User: The target is an integrating conjugative element protein from Pseudomonas, possibly a single domain of it: MPVRTARMTPGTVQGRIINAPGLQPLFLVGDDETSRRWLQERGAVLKQMQAVGLVVNVATPERLAVVRSWLPDALVSPASGDELSQRLGLNHYPVLITPTAIEQ

The starting antibody Fv is: VH: EVQLVESGGGLVQPGGSLRLSCAASGFSLFFYQLHWVRQAPGKGLEWVASINLIRGKTYYADSVKGRFTISADTSKNTAYLQMNSLRAEDTAVYYCAREDFFDPDTYWGQGTLVTVSS VL: DIQMTQSPSSLSASVGDRVTITCRASQSISNNLAWYQQKPGKAPKLLIYSDNELESGVPSRFSGSRSGTDFTLTISSLQPEDFATYYCQQTKGGRFTFGQGTKVEIK

Folding the sequences together gives this model.
């Protein structure tokens, strides 16, 4: 740390259908208020599908711990989202990526 | 450019140990599934082990289970195959291969030779 | 584990011939099958994925098909550069199980 994703900022993500069978469901968040509210709203669904969280912008271990506290039973790791942003055309978080969809 | 470079092969006695490395460049291993596949001289391809770094899951062929361990270090963008209790039948060229979840392309390294002989 | 039985183990054919190679899975794998080409001293090269999808840059003379657990790789008009060993490989469940290979020799 710090973990930075230059290609992504908080914002709106348009949903779309994809075809990635076998993909581990992923959610991308930052340490911002929009990400916190989204995790509050989506938490049960994310847990049910066993999605793994990536904190794509976080400066310190203390801030990472805060993000982890928003969804304490999920596996959440700091990781740059730049490669995923480039491959999938993503410029914003929060976002959920499943085998069949990219959605906010 | 995407590259996978295997290293760490060599000559080792039966019962010995060896650690292979697969150094990746041009992409992050974290977002892919990585495989070790071996080919004994004059023989076909045999899958050995796989790792999914996001989930932290590993998979092993029955022939190596309990003896081999696949791992990775994301800070070095490198995967490893720790091989213990080596046997003559483990003699092979060992390849690492990258499998993409979003695009069906695969990339293979050029391989590293392991010889298990007295 | 799933066994992949590939046939024939070798064949000889002339340039321009249609060549077929078959692979049988010991249980259903749906379309989770790939075909690879390997030339001497080289790493394997992906040709076909999802049983019938052609990898980018692979000549259109290569095609794949499935009937149940039986899979076929077809080379419609064999070229001199197609001298190689071909492998089927099942892709289900995070494993990478291969058939034993088919060596194609050009007369």
């Amino acid at each position: 740390m710090p973990v930075r994703t230059a290609r992504m900022t908080p914002g709106t993500v348009q949903g779309r259908i994809i075809n990635a069978p076998g993909l581990q469901p992923l959610f991308l968040v930052g340490d911002d208020e929009t990400s916190r509210r989204w995790l509050q709203e989506r938490g049960a669904v994310l847990k049910q599908m066993q999605a793994v969280g990536l904190v794509v912008n976080v400066a310190t271990p203390e801030r990472l711990a805060v993000v982890r506290s928003w969804l304490p039973d999920a596996l959440v790791s700091p990781a740059s989202g730049d490669e995923l942003s480039q491959r999938l055309g993503l410029n914003h978080y929060p976002v959920l990526i499943t085998p069949t969809a990219i959605e906010q | 450019e995407v590259q996978l470079v295997e290293s760490g092969g060599g000559l080792v006695q039966p019962g010995g140990s060896l650690r292979l490395s697969c150094a990746a460049s041009g992409f992050s291993l974290f977002f892919y599934q990585l495989h070790w596949v071996r080919q004994a001289p004059g023989k076909g391809l045999e899958w050995v082990a796989s790792i999914n770094l996001i989930r932290g899951k590993t998979y092993y062929a029955d022939s190596v289970k309990g003896r081999f361990t696949i791992s990775a270090d994301t800070s070095k963008n490198t995967a490893y195959l720790q091989m213990n209790s080596l046997r003559a039948e483990d003699t092979a060229v060992y390849y690492c291969a990258r499998e993409d979840f979003f695009d069906p392309d695969t990339y293979w390294g050029q391989g590293t030779l392991v010889t298990v002989s007295s | 584990d799933i066994q992949m039985t590939q046939s024939p183990s070798s064949l000889s054919a002339s340039v321009g011939d249609r060549v077929t190679i078959t692979c049988r899975a010991s249980q259903s794998i749906s379309n989770n099958l790939a075909w690879y080409q390997q030339k001497p001293g080289k790493a394997p090269k992906l040709l076909i994925y999802s049983d019938n999808e052609l990898e980018s840059g692979v000549p259109s003379r290569f095609s794949g098909s499935r009937s149940g657990t039986d899979f076929t790789l077809t080379i419609s008009s064999l070229q001199p550069e197609d001298f190689a060993t071909y492998y089927c490989q099942q892709t289900k469940g995070g494993r990478f199980t291969f058939g034993q290979g088919t060596k194609v020799e050009i007369k």

Where does it sit?

Reply: Its heavy-chain loops cover a hydrophobic patch that includes target L23, L54, L84 and L88, with polar contacts to target Q24, E83 and R87. HC and LC mark the antibody's heavy and light chains, and numbering is sequential along each chain. All structures and binding effects here are computed, with no experimental measurement behind them.

User: What does HC F101→E / LC N32→F do?

Reply: Predicted affinity decreases sharply. In the starting design, HC F101 rests against target L23, while LC N32 has no steady partner. The variant has no reliable modelled placement, so its contacts cannot explain the drop.

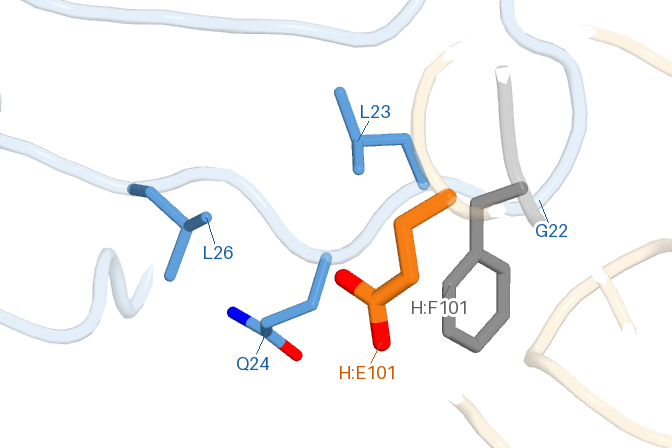
HC F101→E beside target L23 and Q24, with the old side chain gray, the new one orange and target residues blue. The close-ups each come from a single predicted structure, whose polar contacts are dashed; a bond that most other predictions lack is treated as absent in the text.

User: And HC F27→N / HC R55→T?

Reply: Again there is a large decrease in predicted affinity. HC F27 only grazes target E83, but HC R55 hydrogen-bonds to target Q24 and the backbone of Q50. Threonine may lack that reach, though the variant's position is too uncertain to tell.

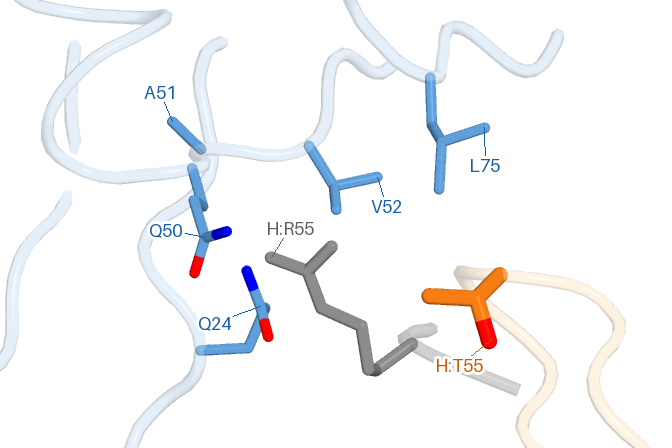
HC R55→T near target Q24, Q50 and V52.

User: What about HC D100→Y / HC F101→N?

Reply: Predicted affinity decreases steeply. The pair removes HC D100's salt bridge to target R87 and HC F101's ring from target L23. No dependable complex emerges, and either loss could matter.

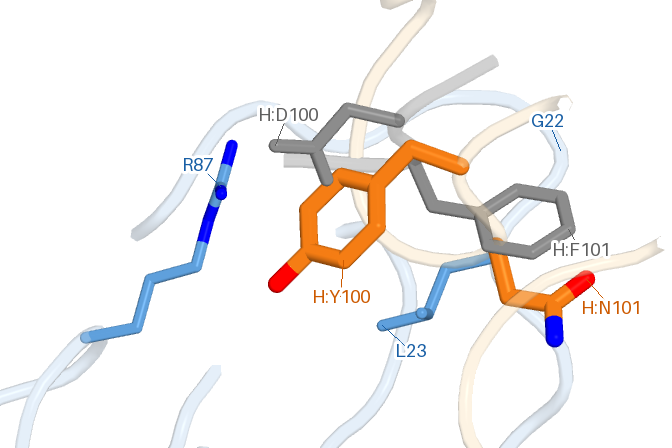
HC D100→Y / HC F101→N with target L23 and R87.

User: How does HC F27→K / HC F30→K fare?

Reply: It brings a large decrease in predicted affinity. HC F30 lies against target L54, a nonpolar surface that probably suits lysine poorly. HC F27 changes too, however, and the new contacts are unresolved.

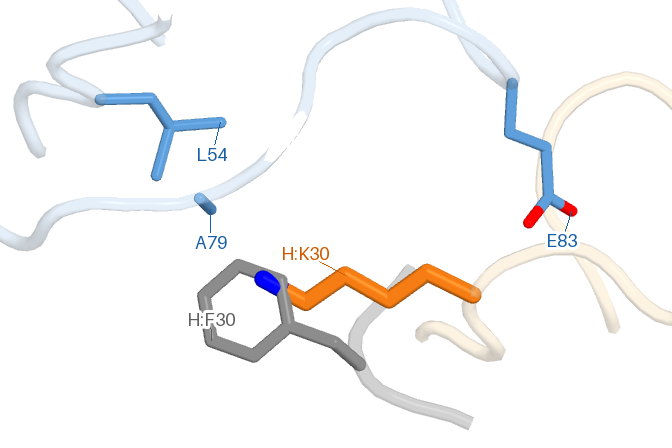
HC F30→K, overlaid on the earlier design's pose, near target L54, A79 and E83.

User: And HC F30→Y / HC F31→V?

Reply: Predicted affinity decreases markedly. The original rings cover target L54, E83 and L84. An added hydroxyl and a much smaller valine may spoil that fit, but there is no trustworthy structure to confirm it.

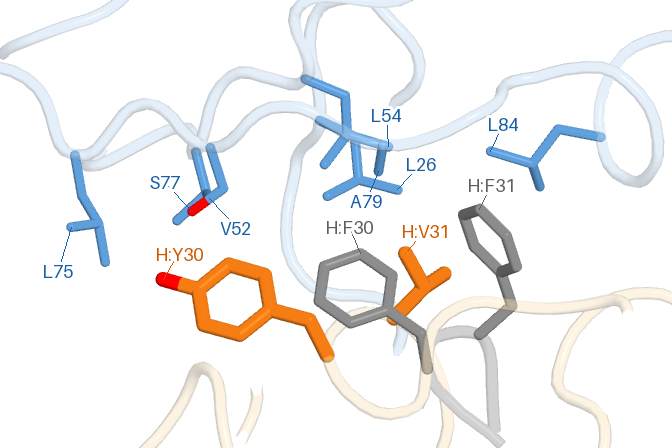
HC F30→Y / HC F31→V among target L54, A79 and L84.

User: What happens with HC Y32→H / HC R55→T?

Reply: Predicted affinity decreases. HC Y32 hydrogen-bonds to target E83 and R87, whereas histidine only brushes them. HC T55 still touches target Q24 but loses the arginine's hydrogen bonds. Both losses plausibly contribute.

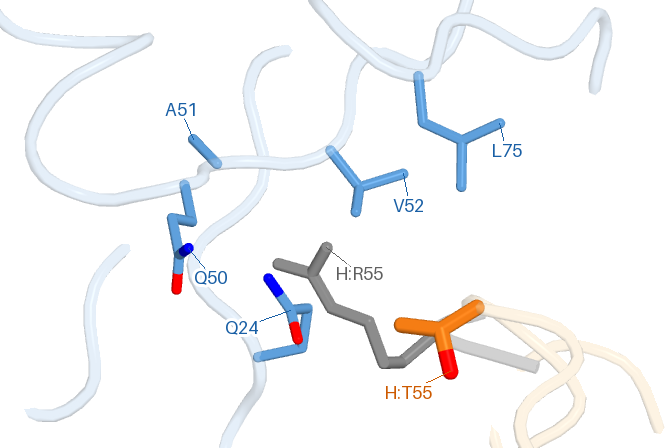
HC R55→T alongside target Q24 and Q50.

User: What about HC F101→E / HC P104→L?

Reply: Predicted affinity increases, and this variant becomes the current lead. HC E101 keeps the contact with target L23, and neither residue at HC 104 steadily touches the target. HC R55 gains a hydrogen bond to the backbone of target Q24, while HC Y32 loses its hydrogen bonds and HC I54 leaves target L26. These contacts do not explain the gain well; replacing proline may let the loop settle differently.

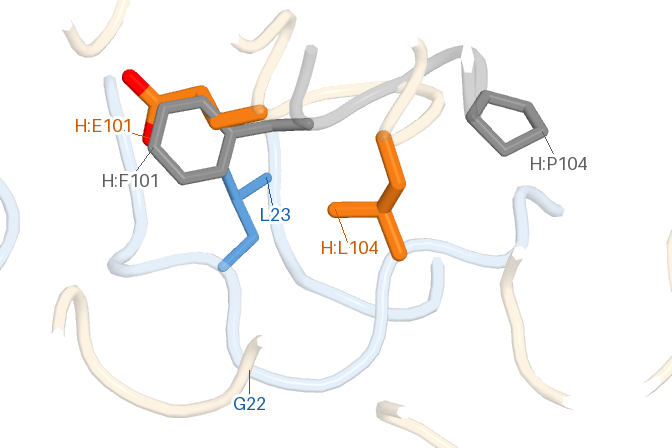
HC F101→E / HC P104→L with target G22 and L23.

User: From there, what does HC Y32→E / HC D100→S do?

Reply: Against the current lead, predicted affinity decreases sharply. HC Y32 leans on target R87 and HC D100 pairs with its charge, so two partners of one arginine change together. Where the variant sits is uncertain.

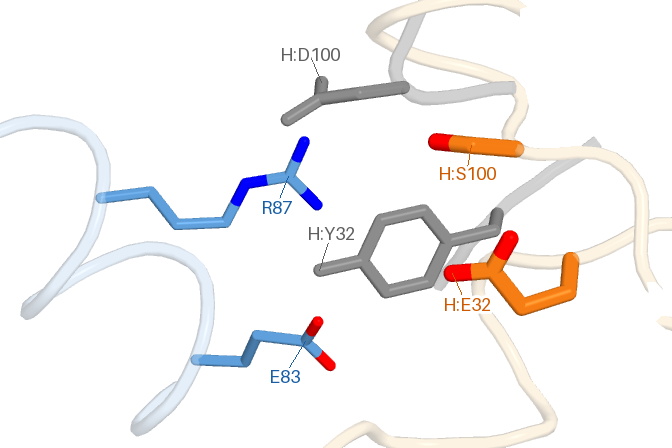
HC Y32→E / HC D100→S near target E83 and R87.

User: And HC F30→I / HC R55→K?

Reply: The decrease in predicted affinity is large, with no convincing bound arrangement. HC F30 covers target L54 and A79, and HC R55 bonds to the backbone of target Q24. Hydrophobicity and charge are preserved, which suggests shape matters at one or both positions.

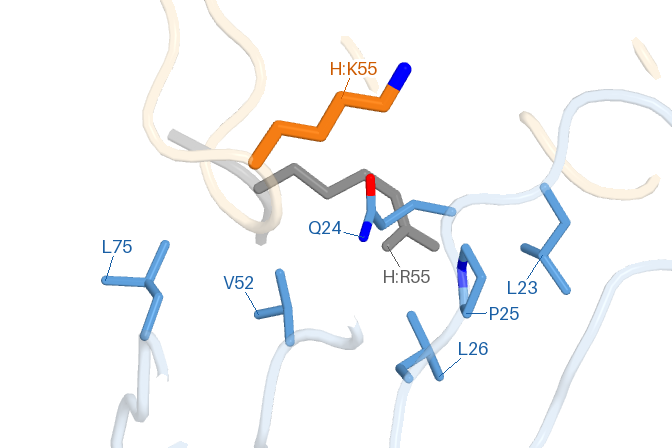
HC R55→K beside target Q24, P25 and L26.

User: How about HC R55→N / HC K57→R?

Reply: Predicted affinity decreases. HC N55 still hydrogen-bonds to target Q24, though no longer to its backbone. HC 57 trades a glancing contact with target Q24 for one with Q50, and HC I54 gains packing on target Q24 and V52. The contacts offer no clear cause.

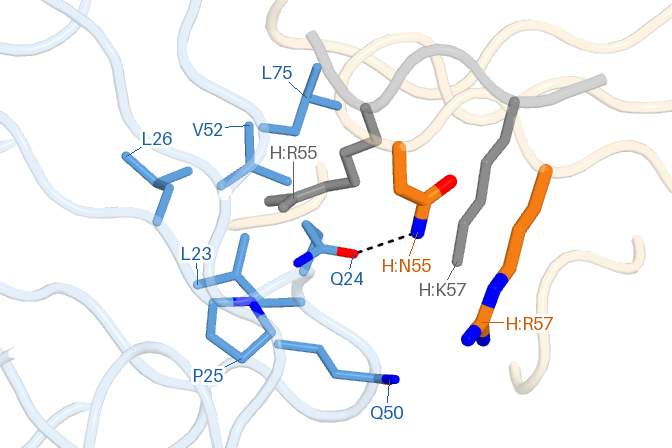
HC R55→N / HC K57→R near target Q24, Q50 and V52.

User: What does HC F31→L / HC K57→Y give?

Reply: It gives a decrease in predicted affinity. HC L31 keeps target E83 but loses the contact with target L84 and a backbone hydrogen bond to target R87. HC Y57 finds no steady partner. Elsewhere, HC Y32, HC E101 and HC F102 lose packing, which may outweigh new polar links from HC Y32 to target E83 and HC D103 to target R87.

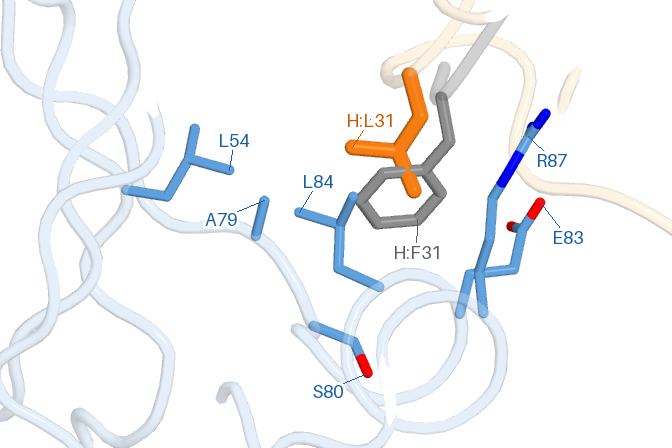
HC F31→L with target E83, L84 and R87.

User: And HC S28→N / HC D100→S?

Reply: Predicted affinity decreases greatly, and the complex is poorly defined. HC S28 bonds to target E83 through its backbone, which asparagine could in principle also do. That makes the lost salt bridge between HC D100 and target R87 the likelier cause.

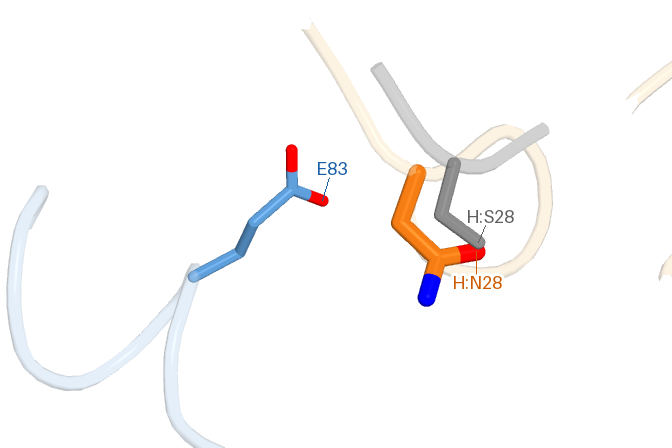
HC S28→N next to target E83.

User: What about HC D100→S / LC N32→E?

Reply: Here too, predicted affinity decreases sharply, with no reliable placement. LC N32 merely skims target P21. Serine at HC 100 keeps accompanying large drops, suggesting that a small neutral side chain cannot replace the bridge to target R87.

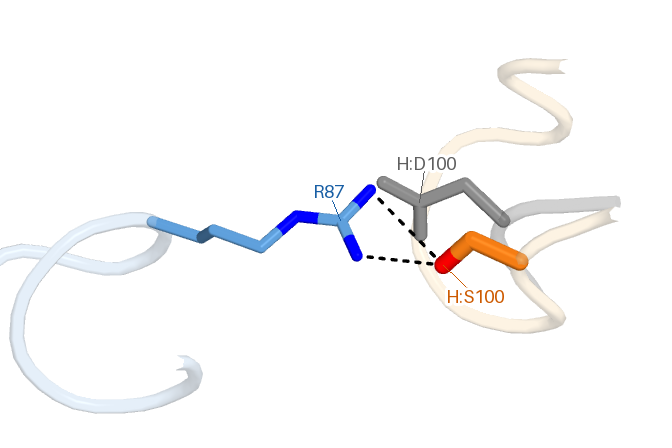
HC D100→S facing target R87.

User: How does HC R55→N / HC D100→W compare?

Reply: Predicted affinity is essentially unchanged, so the current lead stays. HC W100 gives up the salt bridge but spreads over target L84, R87 and L88. HC N55 hydrogen-bonds to target Q24, and HC Y32 regains its bonds to target E83 and R87. Broad packing may compensate for the missing charge, though tyrosine at HC 100 fared badly in a different pairing.

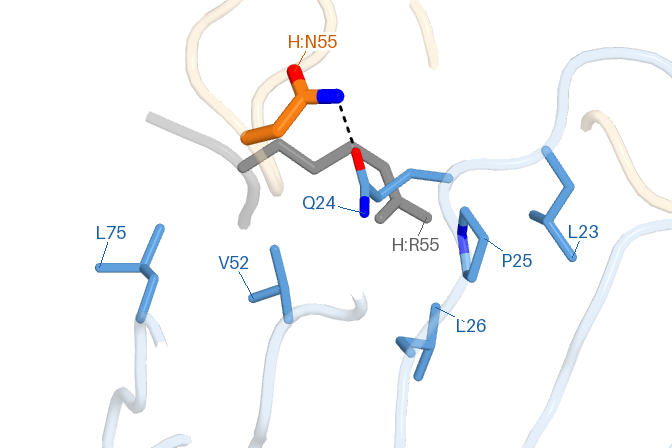
HC R55→N near target Q24 and P25.

User: And HC D105→R / LC N32→F?

Reply: Predicted affinity increases substantially, making this the current lead. LC F32 packs against target P21 and G22, where asparagine hardly reached, and proline offers a ring a good nonpolar surface. HC 105 has no steady target contact before or after. HC D103 gains a salt bridge to target R87, as HC Y32 stops packing there.

Neither substitution can take sole credit. LC F32 with HC E101 fared badly before HC L104 and HC R105 were present, so the surrounding loop probably matters.

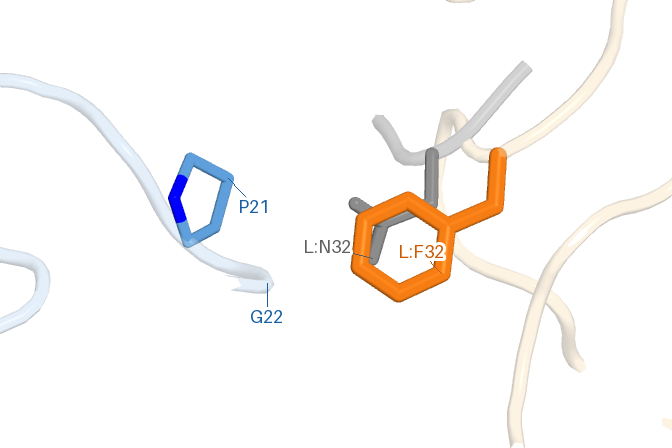
LC N32→F beside target P21 and G22.

User: What does HC E101→L / HC F102→L do to that design?

Reply: Predicted affinity decreases steeply. HC F102 spans target L23, L84, R87 and L88, but leucine reaches only L23 and R87. HC L101 swaps glutamate's packing on target L23 and bond to the Q24 backbone for a backbone-to-backbone bond with L23. An underfilled hydrophobic patch is a likely contributor.

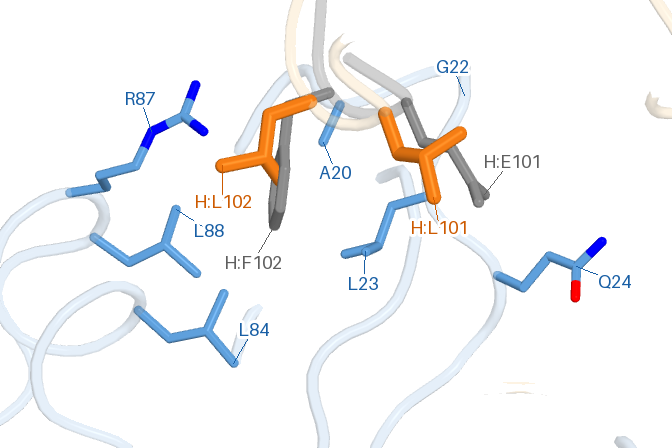
HC E101→L / HC F102→L among target L23, Q24, L84, R87 and L88.

User: And HC F31→L / HC Y32→H?

Reply: Predicted affinity stays about level, and the current lead stands. HC L31 exchanges target L84 for target L54 while keeping E83. HC H32 hydrogen-bonds to target E83, which tyrosine only grazes in the current lead. HC R55 gains contacts and HC F102 loses some, so the changes may cancel. Both substitutions appeared in earlier decreases, with other partners and in other backgrounds.

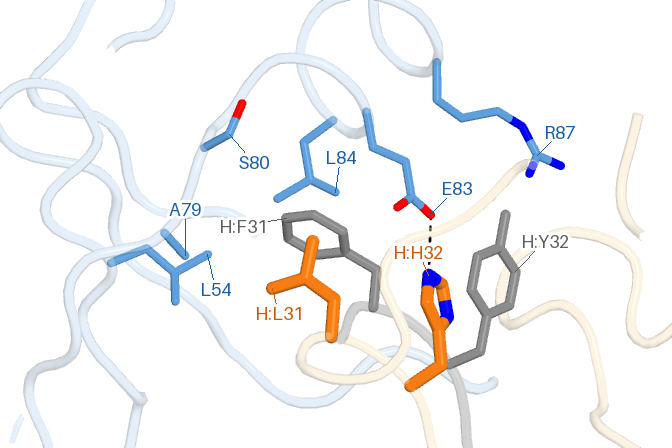
HC F31→L / HC Y32→H near target L54, E83 and L84.

User: What about HC I54→L / HC G56→R?

Reply: Predicted affinity increases, and the variant becomes the current lead. At HC 54, leucine keeps target V52 and trades target L26 for target L54. HC R56 lies against target L75, which glycine scarcely touches, and HC R55 adds a bond to the backbone of target P25. The extra contact seems to outweigh any repulsion between HC R56 and nearby target R68.

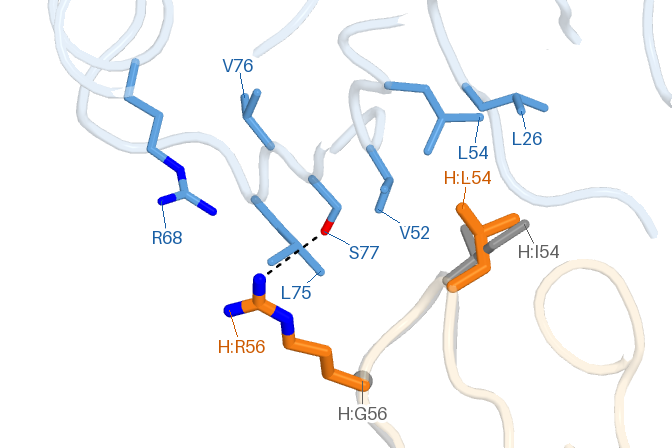
HC I54→L / HC G56→R with target V52, L54, R68 and L75.

User: Which design is best overall?

Reply: That one, with a confidently modelled interface and a large increase in predicted affinity over the start. It carries HC I54→L / HC G56→R / HC F101→E / HC P104→L / HC D105→R / LC N32→F.

Its sequence is: VH: EVQLVESGGGLVQPGGSLRLSCAASGFSLFFYQLHWVRQAPGKGLEWVASINLLRRKTYYADSVKGRFTISADTSKNTAYLQMNSLRAEDTAVYYCAREDEFDLRTYWGQGTLVTVSS VL: DIQMTQSPSSLSASVGDRVTITCRASQSISNFLAWYQQKPGKAPKLLIYSDNELESGVPSRFSGSRSGTDFTLTISSLQPEDFATYYCQQTKGGRFTFGQGTKVEIK

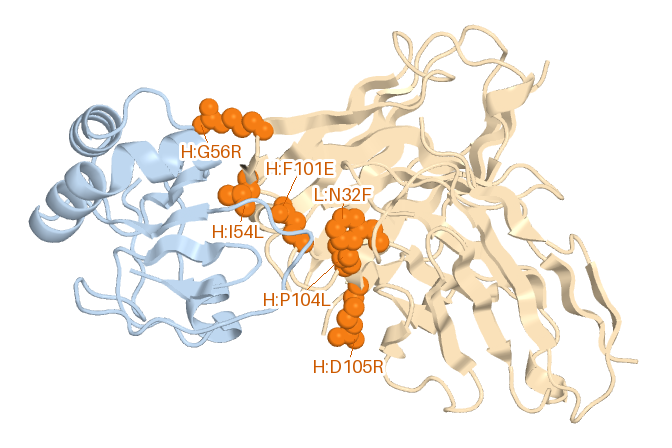
The final complex, with the target pale blue, the binder pale orange and side chains that differ from the start as orange spheres.

User: What does this target want from a binder?

Reply: The predictions favor broad hydrophobic cover with a few polar anchors, although paired substitutions leave individual credit uncertain. HC F102 supplies a large ring across target L23, L84, R87, L88 and I97. HC F30 and HC F31 cover target L54, A79, E83 and L84, with leucine tolerated at HC 31 in one setting. Leucine at HC 54 suits target V52 and L54, and a ring at LC 32 suits target P21 and G22.

Acidic side chains at HC 100 and HC 103 pair with target R87. Arginine at HC 55 bonds to the backbone of target Q24 and P25, arginine at HC 56 reaches target L75, and the HC S28 backbone holds target E83.

The predictions argue against serine at HC 100, replacing HC F30, shrinking HC F102, and threonine or lysine at HC 55. They favor keeping HC E101, HC L104 and HC R105 together, since even residues without steady target contact may shape the loop that carries the interface.